How does a small protein grip a surface where greasy side chains lie among polar and charged ones? It must cover the hydrophobic patches without burying polar groups that have no partner. Here that surface belongs to the hydrogenase iron-sulfur subunit of Desulfatirhabdium butyrativorans, and the binder is a helical miniprotein of 89 residues.

Target: MHHAPPPRTVVLYCSRGGLSAVEAKAVQDNVHNGPVHLVAMPCSSKVDVSHVLNLLAGGADLVLVLACPEGACRFLVGNVRAEKRIRHIQQLLLSAGIENKRVGLVRGGHFQAQDIVDQIAVHS

Starting binder: GKKKKKKFTKKEKKKIEKKIKKAIKEFLELKRQGYPVTGEDFLRYIYKEIKKAFKNEEDAEDEAEFGELLLLALEQYAEKIKKAEKELN

The predicted pose of the binder on its target:
Amino acid sequence: MHHAPPPRTVVLYCSRGGLSAVEAKAVQDNVHNGPVHLVAMPCSSKVDVSHVLNLLAGGADLVLVLACPEGACRFLVGNVRAEKRIRHIQQLLLSAGIENKRVGLVRGGHFQAQDIVDQIAVHS
Amino acid sequence: GKKKKKKFTKKEKKKIEKKIKKAIKEFLELKRQGYPVTGEDFLRYIYKEIKKAFKNEEDAEDEAEFGELLLLALEQYAEKIKKAEKELN
């Protein structure tokens, strides 16, 4: 019942069926290396650089973006642009000597909790 | 001043950019002196400094200009770190 520590990991996912509420809870219950905050967005493929950097600067060690399900994104190239954005952030963190902050993007669609738990582990 | 919710004026942008350059210089000097400052320390510091430039700091992160300034700051920092490392070699 005490203050919640800042999340180690923030997962941004598409509310239009990228990850169910049941699967989101399962991810929270099965990640043991720190608190996980899962945030549903109308379109996670439109995540911008400032949102990611804000989360990292605010305390997160990992921001993981679950791209919109393939074919469900109304912006035909949205997932491609999201990948480029994430890659740009990754290169920027490396160039700035920021070693303890990570960002990643996962494509696929209708994710299962174990897949996301595995991805969090890989990016950690 | 007088006009809320407008984009920063040219003067306001110049002031913010000057603050970014000053912060970069200070962090490079700290690193040169041997203090264990990291890129994460810079990111945290500049995030707070950029927030101060917005009239409503609570909503600063939601403004498009915030992300642009944060990206600019980090790009300039990364460039200066790379240049400083090159000069040491």

All structures and outcomes here are computed, not measured, and real binding may differ. Each candidate adds mutations to the template, the best binder so far.

## Candidate 1

Q: If we make E40W+E75L+A78Y, do we lose predicted affinity?

A: Yes, a great deal, and no reliable pose emerges. In the template, Glu40 on helix 2 hydrogen-bonds to the target backbone at Glu99 and Asn100. On helix 4, Glu75 bonds to target His88, and Ala78 fits against target Ser95 and Ala96. Losing both carboxylates while adding bulk may disrupt that fit.

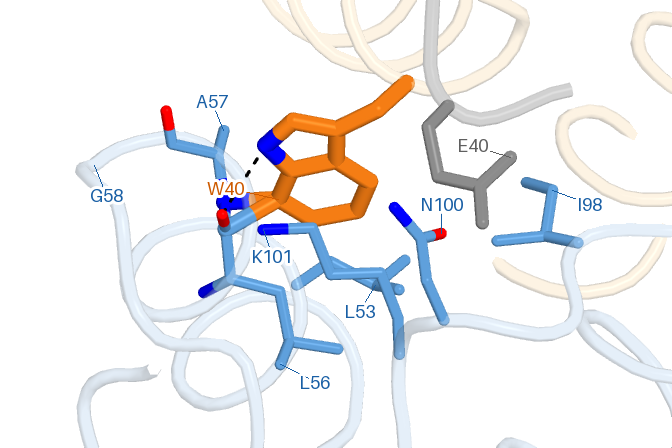
E40W near target Ile98, Asn100 and Lys101, with the old side chain gray, the new one orange and target residues blue. Here and below, any dashes link polar atoms that lie close in one sampled model; the discussion ignores those that don't recur across predictions.

## Candidate 2

Q: With Y47Q+L70W+L74N, is the modelled complex more or less stable?

A: Much less stable, with its geometry uncertain. The template's Tyr47 covers target Ala57, Leu70 meets target Leu53, and Leu74 sits against target Leu92, Ala96 and Ile98. Amides probably suit these nonpolar partners poorly, and tryptophan may crowd its site.

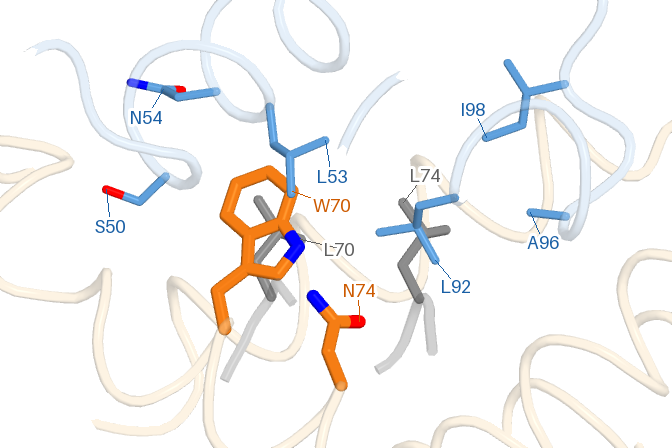
L74N and L70W laid onto the earlier pose, near target Leu53, Leu92 and Ile98.

## Candidate 3

Q: Is L70N+E75Y expected to bind more tightly than the template?

A: No, far less tightly, and the binder cannot be placed with confidence. Asparagine offers target Leu53 little hydrophobic surface, while tyrosine replaces the carboxylate that bonds to target His88. Either could be responsible.

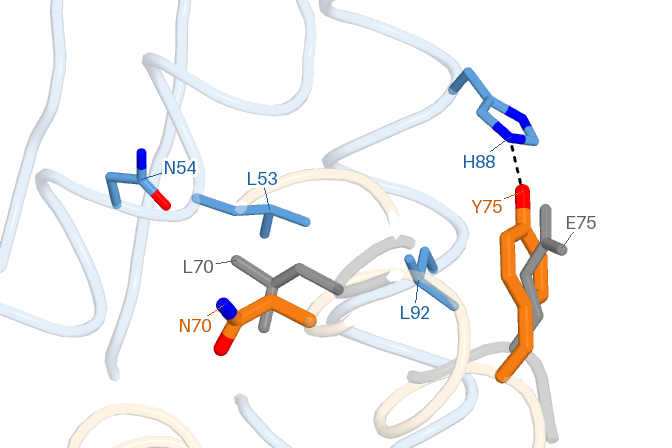
E75Y and L70N near target Leu53, Asn54, His88 and Leu92.

## Candidate 4

Q: Does E61L+A64R+F66A bind better or worse than the template in the prediction?

A: Better, so it becomes the template. Ala64 made no steady contact, but Arg64 reaches from helix 4 to form a salt bridge with target Asp48, a plausible source of the gain. Leu61 gives up the glutamate's contact with target Asn54, which the binder's Glu63 now meets and Ala66 grazes. The binder's Gly39 also gains a backbone hydrogen bond to target Gly97, while Glu75 loses its bond to target His88.

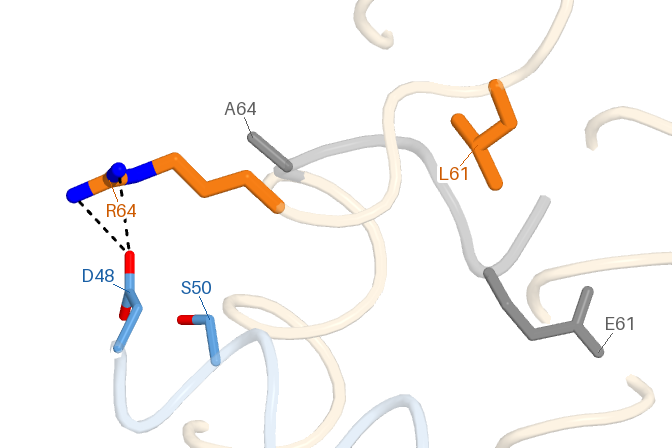
A64R and E61L near target Asp48 and Ser50, with the old binder laid onto the new pose.

## Candidate 5

Q: What does E63S+L70H do to the computed strength of the complex?

A: Nothing notable, so the template stays. Ser63, in the loop before helix 4, makes a backbone hydrogen bond to target Asn54, as do the binder's Leu61 and Gly67. His70 also bonds to that asparagine and still touches target Ala57, but leaves target Leu53. Polar gains may be offsetting lost hydrophobic packing.

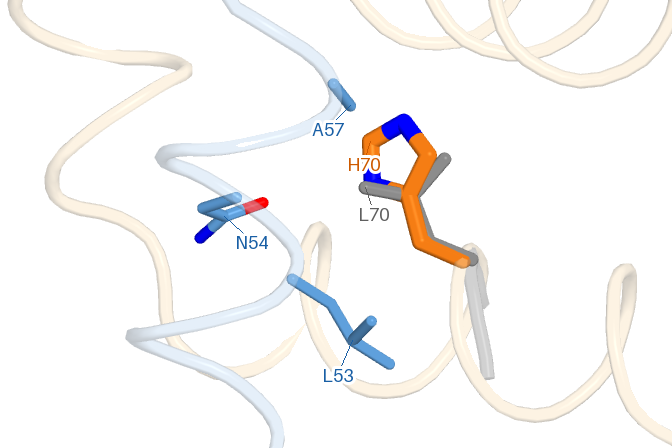
L70H near target Leu53, Asn54 and Ala57.

## Candidate 6

Q: Is L71Y+A78N+I81Q predicted to bind more strongly?

A: No, it appears comparable and is set aside. Tyr71 keeps the leucine's contacts with target Val49 and Leu53, reaches target Leu92 and hydrogen-bonds to target His88. Asn78 and Gln81, replacing nonpolar residues beside target Ala96, find backbone partners on that helix. Meanwhile the binder's Gly39 and Glu40 lose their bonds to the target loop, which may cancel the benefit.

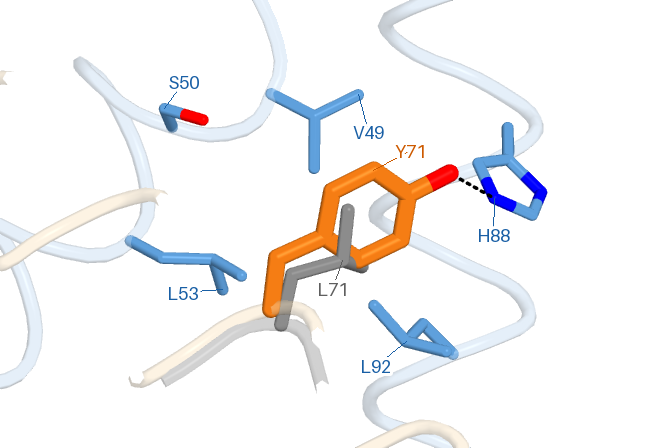
L71Y near target Val49, Leu53, His88 and Leu92.

## Candidate 7

Q: If we make L71M+Y77F+A78E, does predicted affinity fall?

A: Yes, steeply, and no trustworthy pose remains. Methionine puts a more flexible chain where Leu71 meets target Val49 and Leu53, and Tyr77 only brushed target Ala96. One suspect is Glu78: unlike asparagine, its charged side chain cannot donate hydrogen bonds to the nearby target carbonyls.

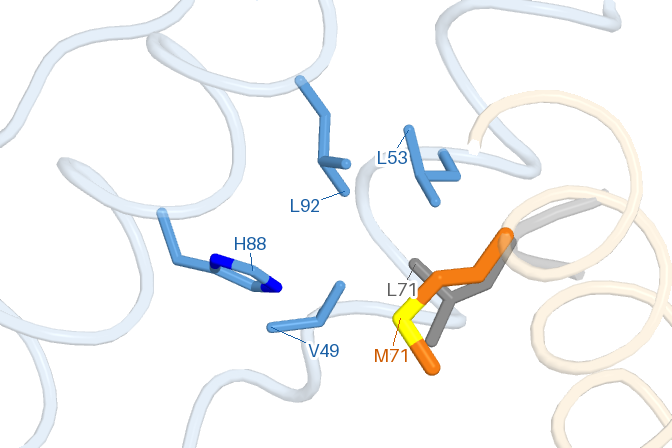
L71M near target Val49, Leu53, His88 and Leu92.

## Candidate 8

Q: Would Y47K+L70M+Q76S make the modelled complex more or less stable?

A: Far less stable. Lys47 still lies over target Ala57 and Gly58, but a flexible, charged chain probably covers them less well than a ring. Met70 trades the leucine's nonpolar partners, target Leu53 and Ala57, for target Asn54. Binder position 76 makes no steady contact either way.

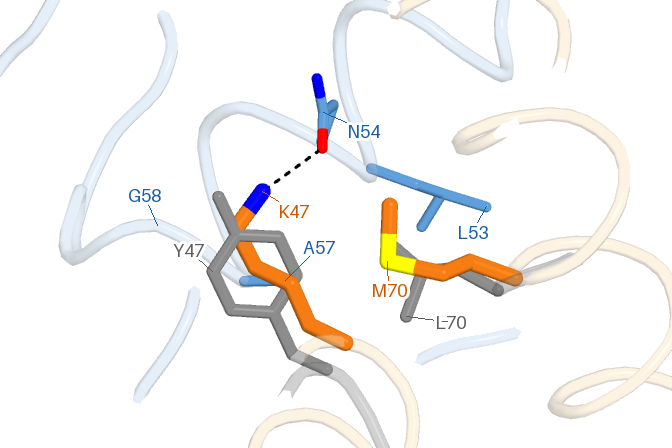
Y47K and L70M near target Leu53, Asn54, Ala57 and Gly58.

## Candidate 9

Q: Should we expect L43A+L71I+E75W to bind more tightly than the template?

A: No, much less tightly, and it docks differently. Leu43 on helix 2 lay against target Ala57, Ile98 and Lys101, whereas Ala43 lands by target Ser95 and Ala96. Ile71 moves into the area Leu43 vacates, and Trp75 bonds to target Ser50. Shrinking one hydrophobic anchor and adding bulk elsewhere may undermine the original fit.

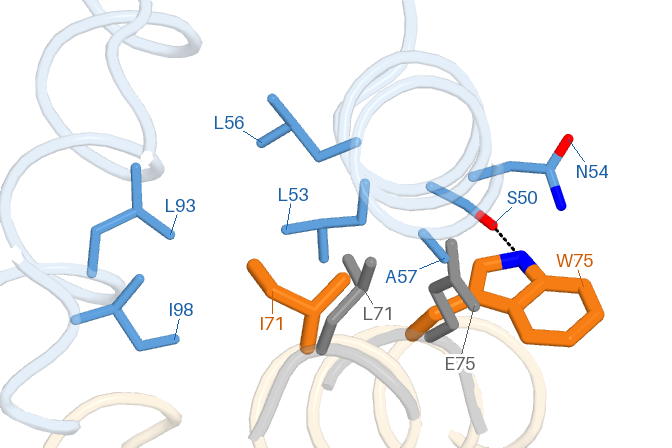
L71I and E75W near target Ser50, Leu53, Ala57 and Ile98, with the old binder laid onto the new pose.

## Candidate 10

Q: Is predicted binding better or worse with E40L+Y47F+R64E?

A: Far worse. Glu64 loses the salt bridge and brings a like charge toward target Asp48. Leu40 rests on target Lys101 but cannot make the glutamate's hydrogen bonds to the target backbone. Phe47 keeps the tyrosine's contacts, so the other mutations are likelier causes.

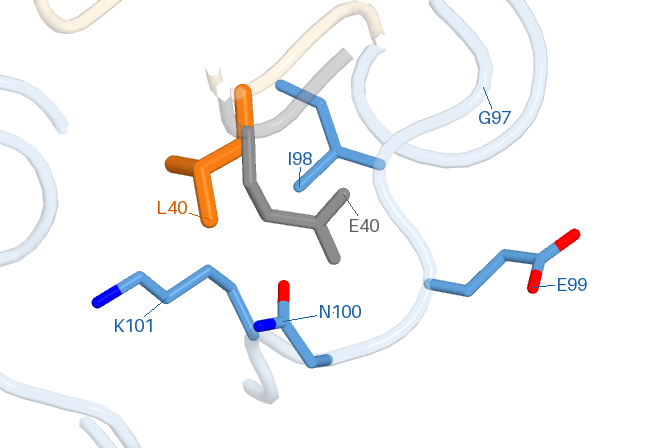
E40L near target Ile98, Glu99, Asn100 and Lys101.

## Candidate 11

Q: What does T38Y+E40L+A66K do to the modelled strength of the complex?

A: It weakens it greatly. Binder loop position 38 has no steady contact before or after, and Lys66 presses on target Asn54 while the binder's Leu70 slips off target Leu53. Leu40 again gives up the hydrogen bonds to the target loop, this time with the binder's Arg64 retained. That suggests, without proving, that leucine suits this polar edge poorly.

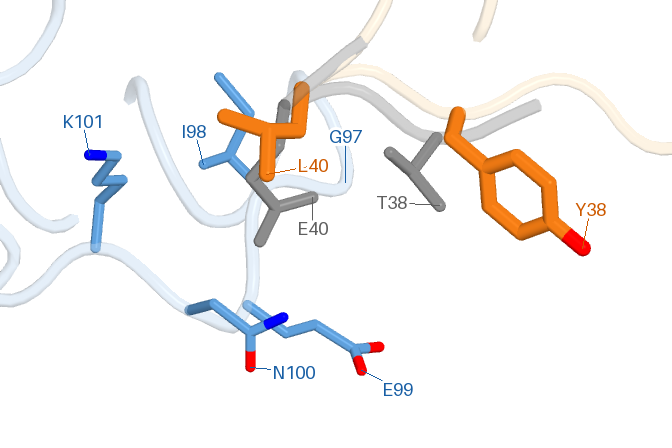
E40L and T38Y near the target loop from Gly97 to Lys101.

## Candidate 12

Q: Is Y47F+L70F predicted to bind more strongly?

A: No, it appears far weaker. Both rings keep their predecessors' partners, and Phe70 adds target Asn54. However, the binder's Glu63 loses that asparagine, and its Gly39 loses the bond to target Gly97. The larger residue at 70 may shift the binder, though the contacts do not clearly explain so large a drop.

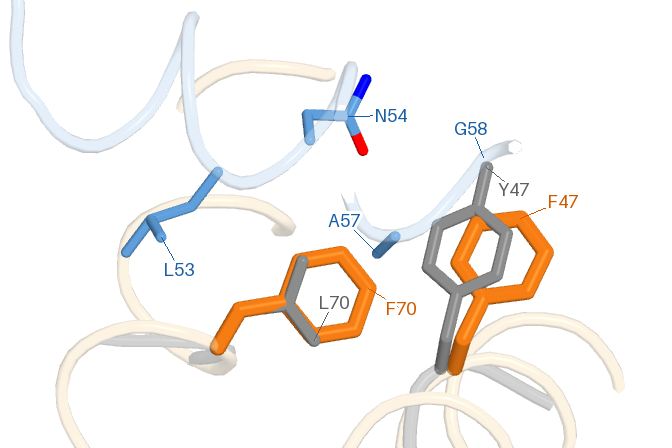
L70F and Y47F near target Leu53, Asn54, Ala57 and Gly58.

## Candidate 13

Q: Does making Y47F+E63S cost us predicted affinity?

A: No, we gain some, and this is the new template. Phe47 covers target Ala57 and Gly58 as tyrosine did. Where Glu63 merely leaned on target Asn54, Ser63 makes a backbone hydrogen bond to it, joined by the binder's Leu61 and Gly67. These bonds also appeared in candidate 5, suggesting that serine lets the loop settle around the amide, here with Leu70 retained. Phe47 also suggests that Leu70's replacement was the main trouble in candidate 12.

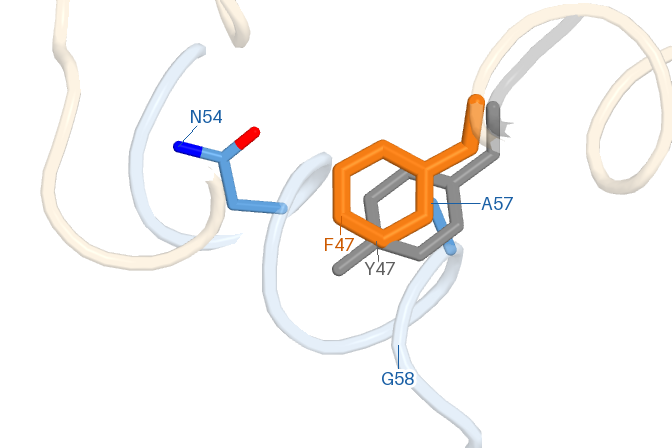
Y47F near target Asn54, Ala57 and Gly58.

## Candidate 14

Q: With L61F+L74M+E75P, is the computed complex more or less stable?

A: Much less stable, and no dependable pose is found. Proline lacks a backbone NH and may distort helix 4 right beside position 74, where leucine packs against target Leu53, Leu92 and Ile98. Methionine may fill that spot less well, and Phe61 could disturb the bonds to target Asn54.

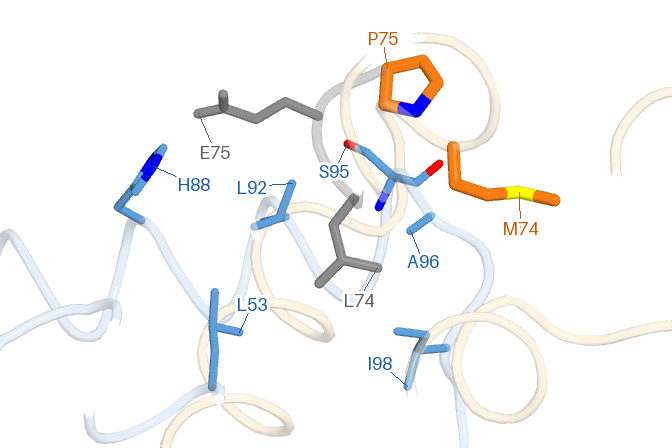
L74M and E75P laid onto the earlier pose, near target Leu53, His88, Leu92 and Ile98.

## Candidate 15

Q: Does R64K+L71Q+Y77F bind more tightly than the template in the model?

A: No, about as tightly, so it is not kept. Lys64 preserves the salt bridge to target Asp48, Gln71 still lies on target Val49 and Leu53, and Phe77 still touches target Ala96. Positive charge seems to matter more than arginine itself at binder position 64.

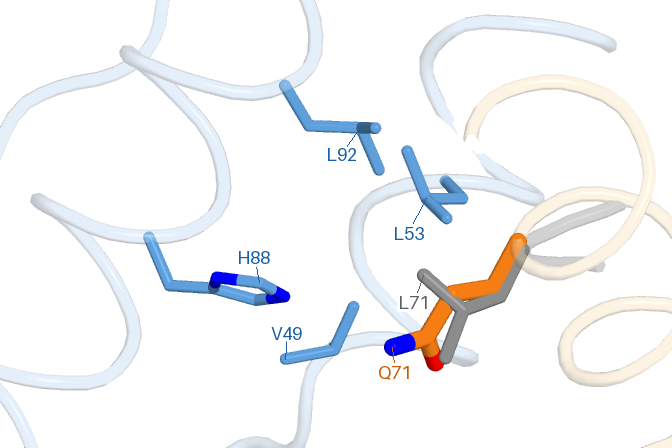
L71Q near target Val49, Leu53, His88 and Leu92.

## Candidate 16

Q: Is E57Q+L61N+Y77K expected to bind better or worse than the template?

A: Better, and it takes over as template. Tyr77 only packed against target Ala96, but Lys77 hydrogen-bonds to its backbone, and a positive charge suits the carbonyls at a helix's end. On helix 3, Asn61 keeps the backbone bond to target Asn54, while Gln57 loses the glutamate's faint contact with target Gly58. The binder's Arg64 adds a backbone hydrogen bond with target Ser50, though Gly39 loses its bond to target Gly97. No single mutation can be credited.

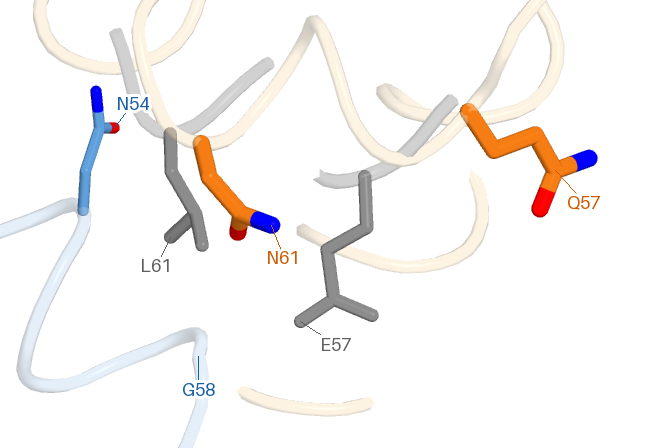
L61N and E57Q near target Asn54 and Gly58.

## Candidate 17

Q: What does D62Y+I81S do to the predicted strength of the complex?

A: It weakens it sharply, and the pose changes. Asp62 grazed target Asn54 and Ile81 packed on target Ala96, but neither replacement holds a steady contact. Serine may be too short to reach where isoleucine and glutamine did, and tyrosine may unsettle the neighbouring binder loop.

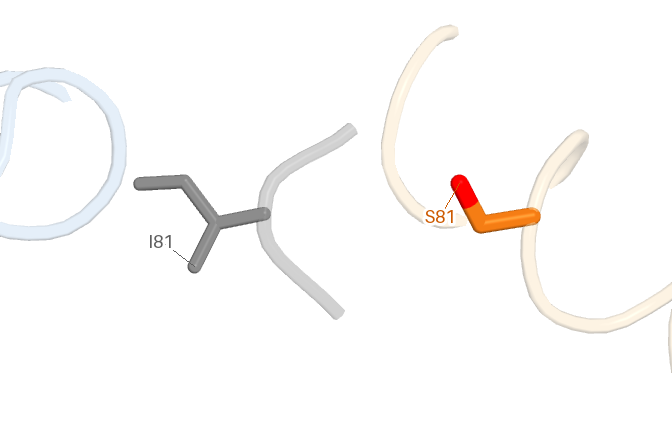
I81S with the old binder laid onto the new pose and no target residue close enough to draw.

## What this target wants

Candidate 16 is the best overall, with a confidently modelled interface and far better predicted binding than the start. It carries Y47F+E57Q+E61N+E63S+A64R+F66A+Y77K.

Final binder: GKKKKKKFTKKEKKKIEKKIKKAIKEFLELKRQGYPVTGEDFLRYIFKEIKKAFKNQEDANDSREAGELLLLALEQKAEKIKKAEKELN

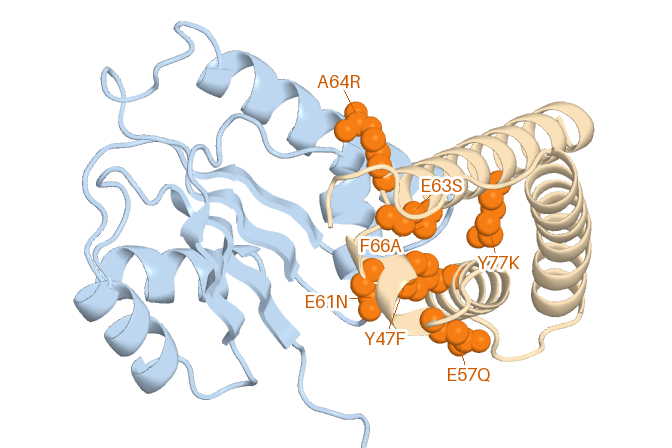
The final complex, with the target pale blue, the binder pale orange and side chains that differ from the start as orange spheres.

The predictions favor a hydrophobic centre. Binder Leu43, Leu70 and Leu74 cover target Leu53, Leu56, Ala57, Leu92, Ala96 and Ile98, and a ring at binder position 47 lies over target Ala57 and Gly58. Binder position 71 is more forgiving, accepting leucine, tyrosine or glutamine.

Around that centre, they favor matched polar groups: a positive residue at binder position 64 for target Asp48, serine at 63 with the backbone of 61, 63 and 67 bonding to target Asn54, and lysine at 77 for the backbone of target Ala96. Nearby, binder position 78 suits alanine or asparagine, and 81 isoleucine or glutamine.

Because mutations always come in groups, the warnings are inferences. The predictions argue against hydrophobic replacements for the binder's Glu40 or Glu75, negative charge at 64 or 78, large aromatics at 70, proline within helix 4, and giving up the leucines at 43 and 74.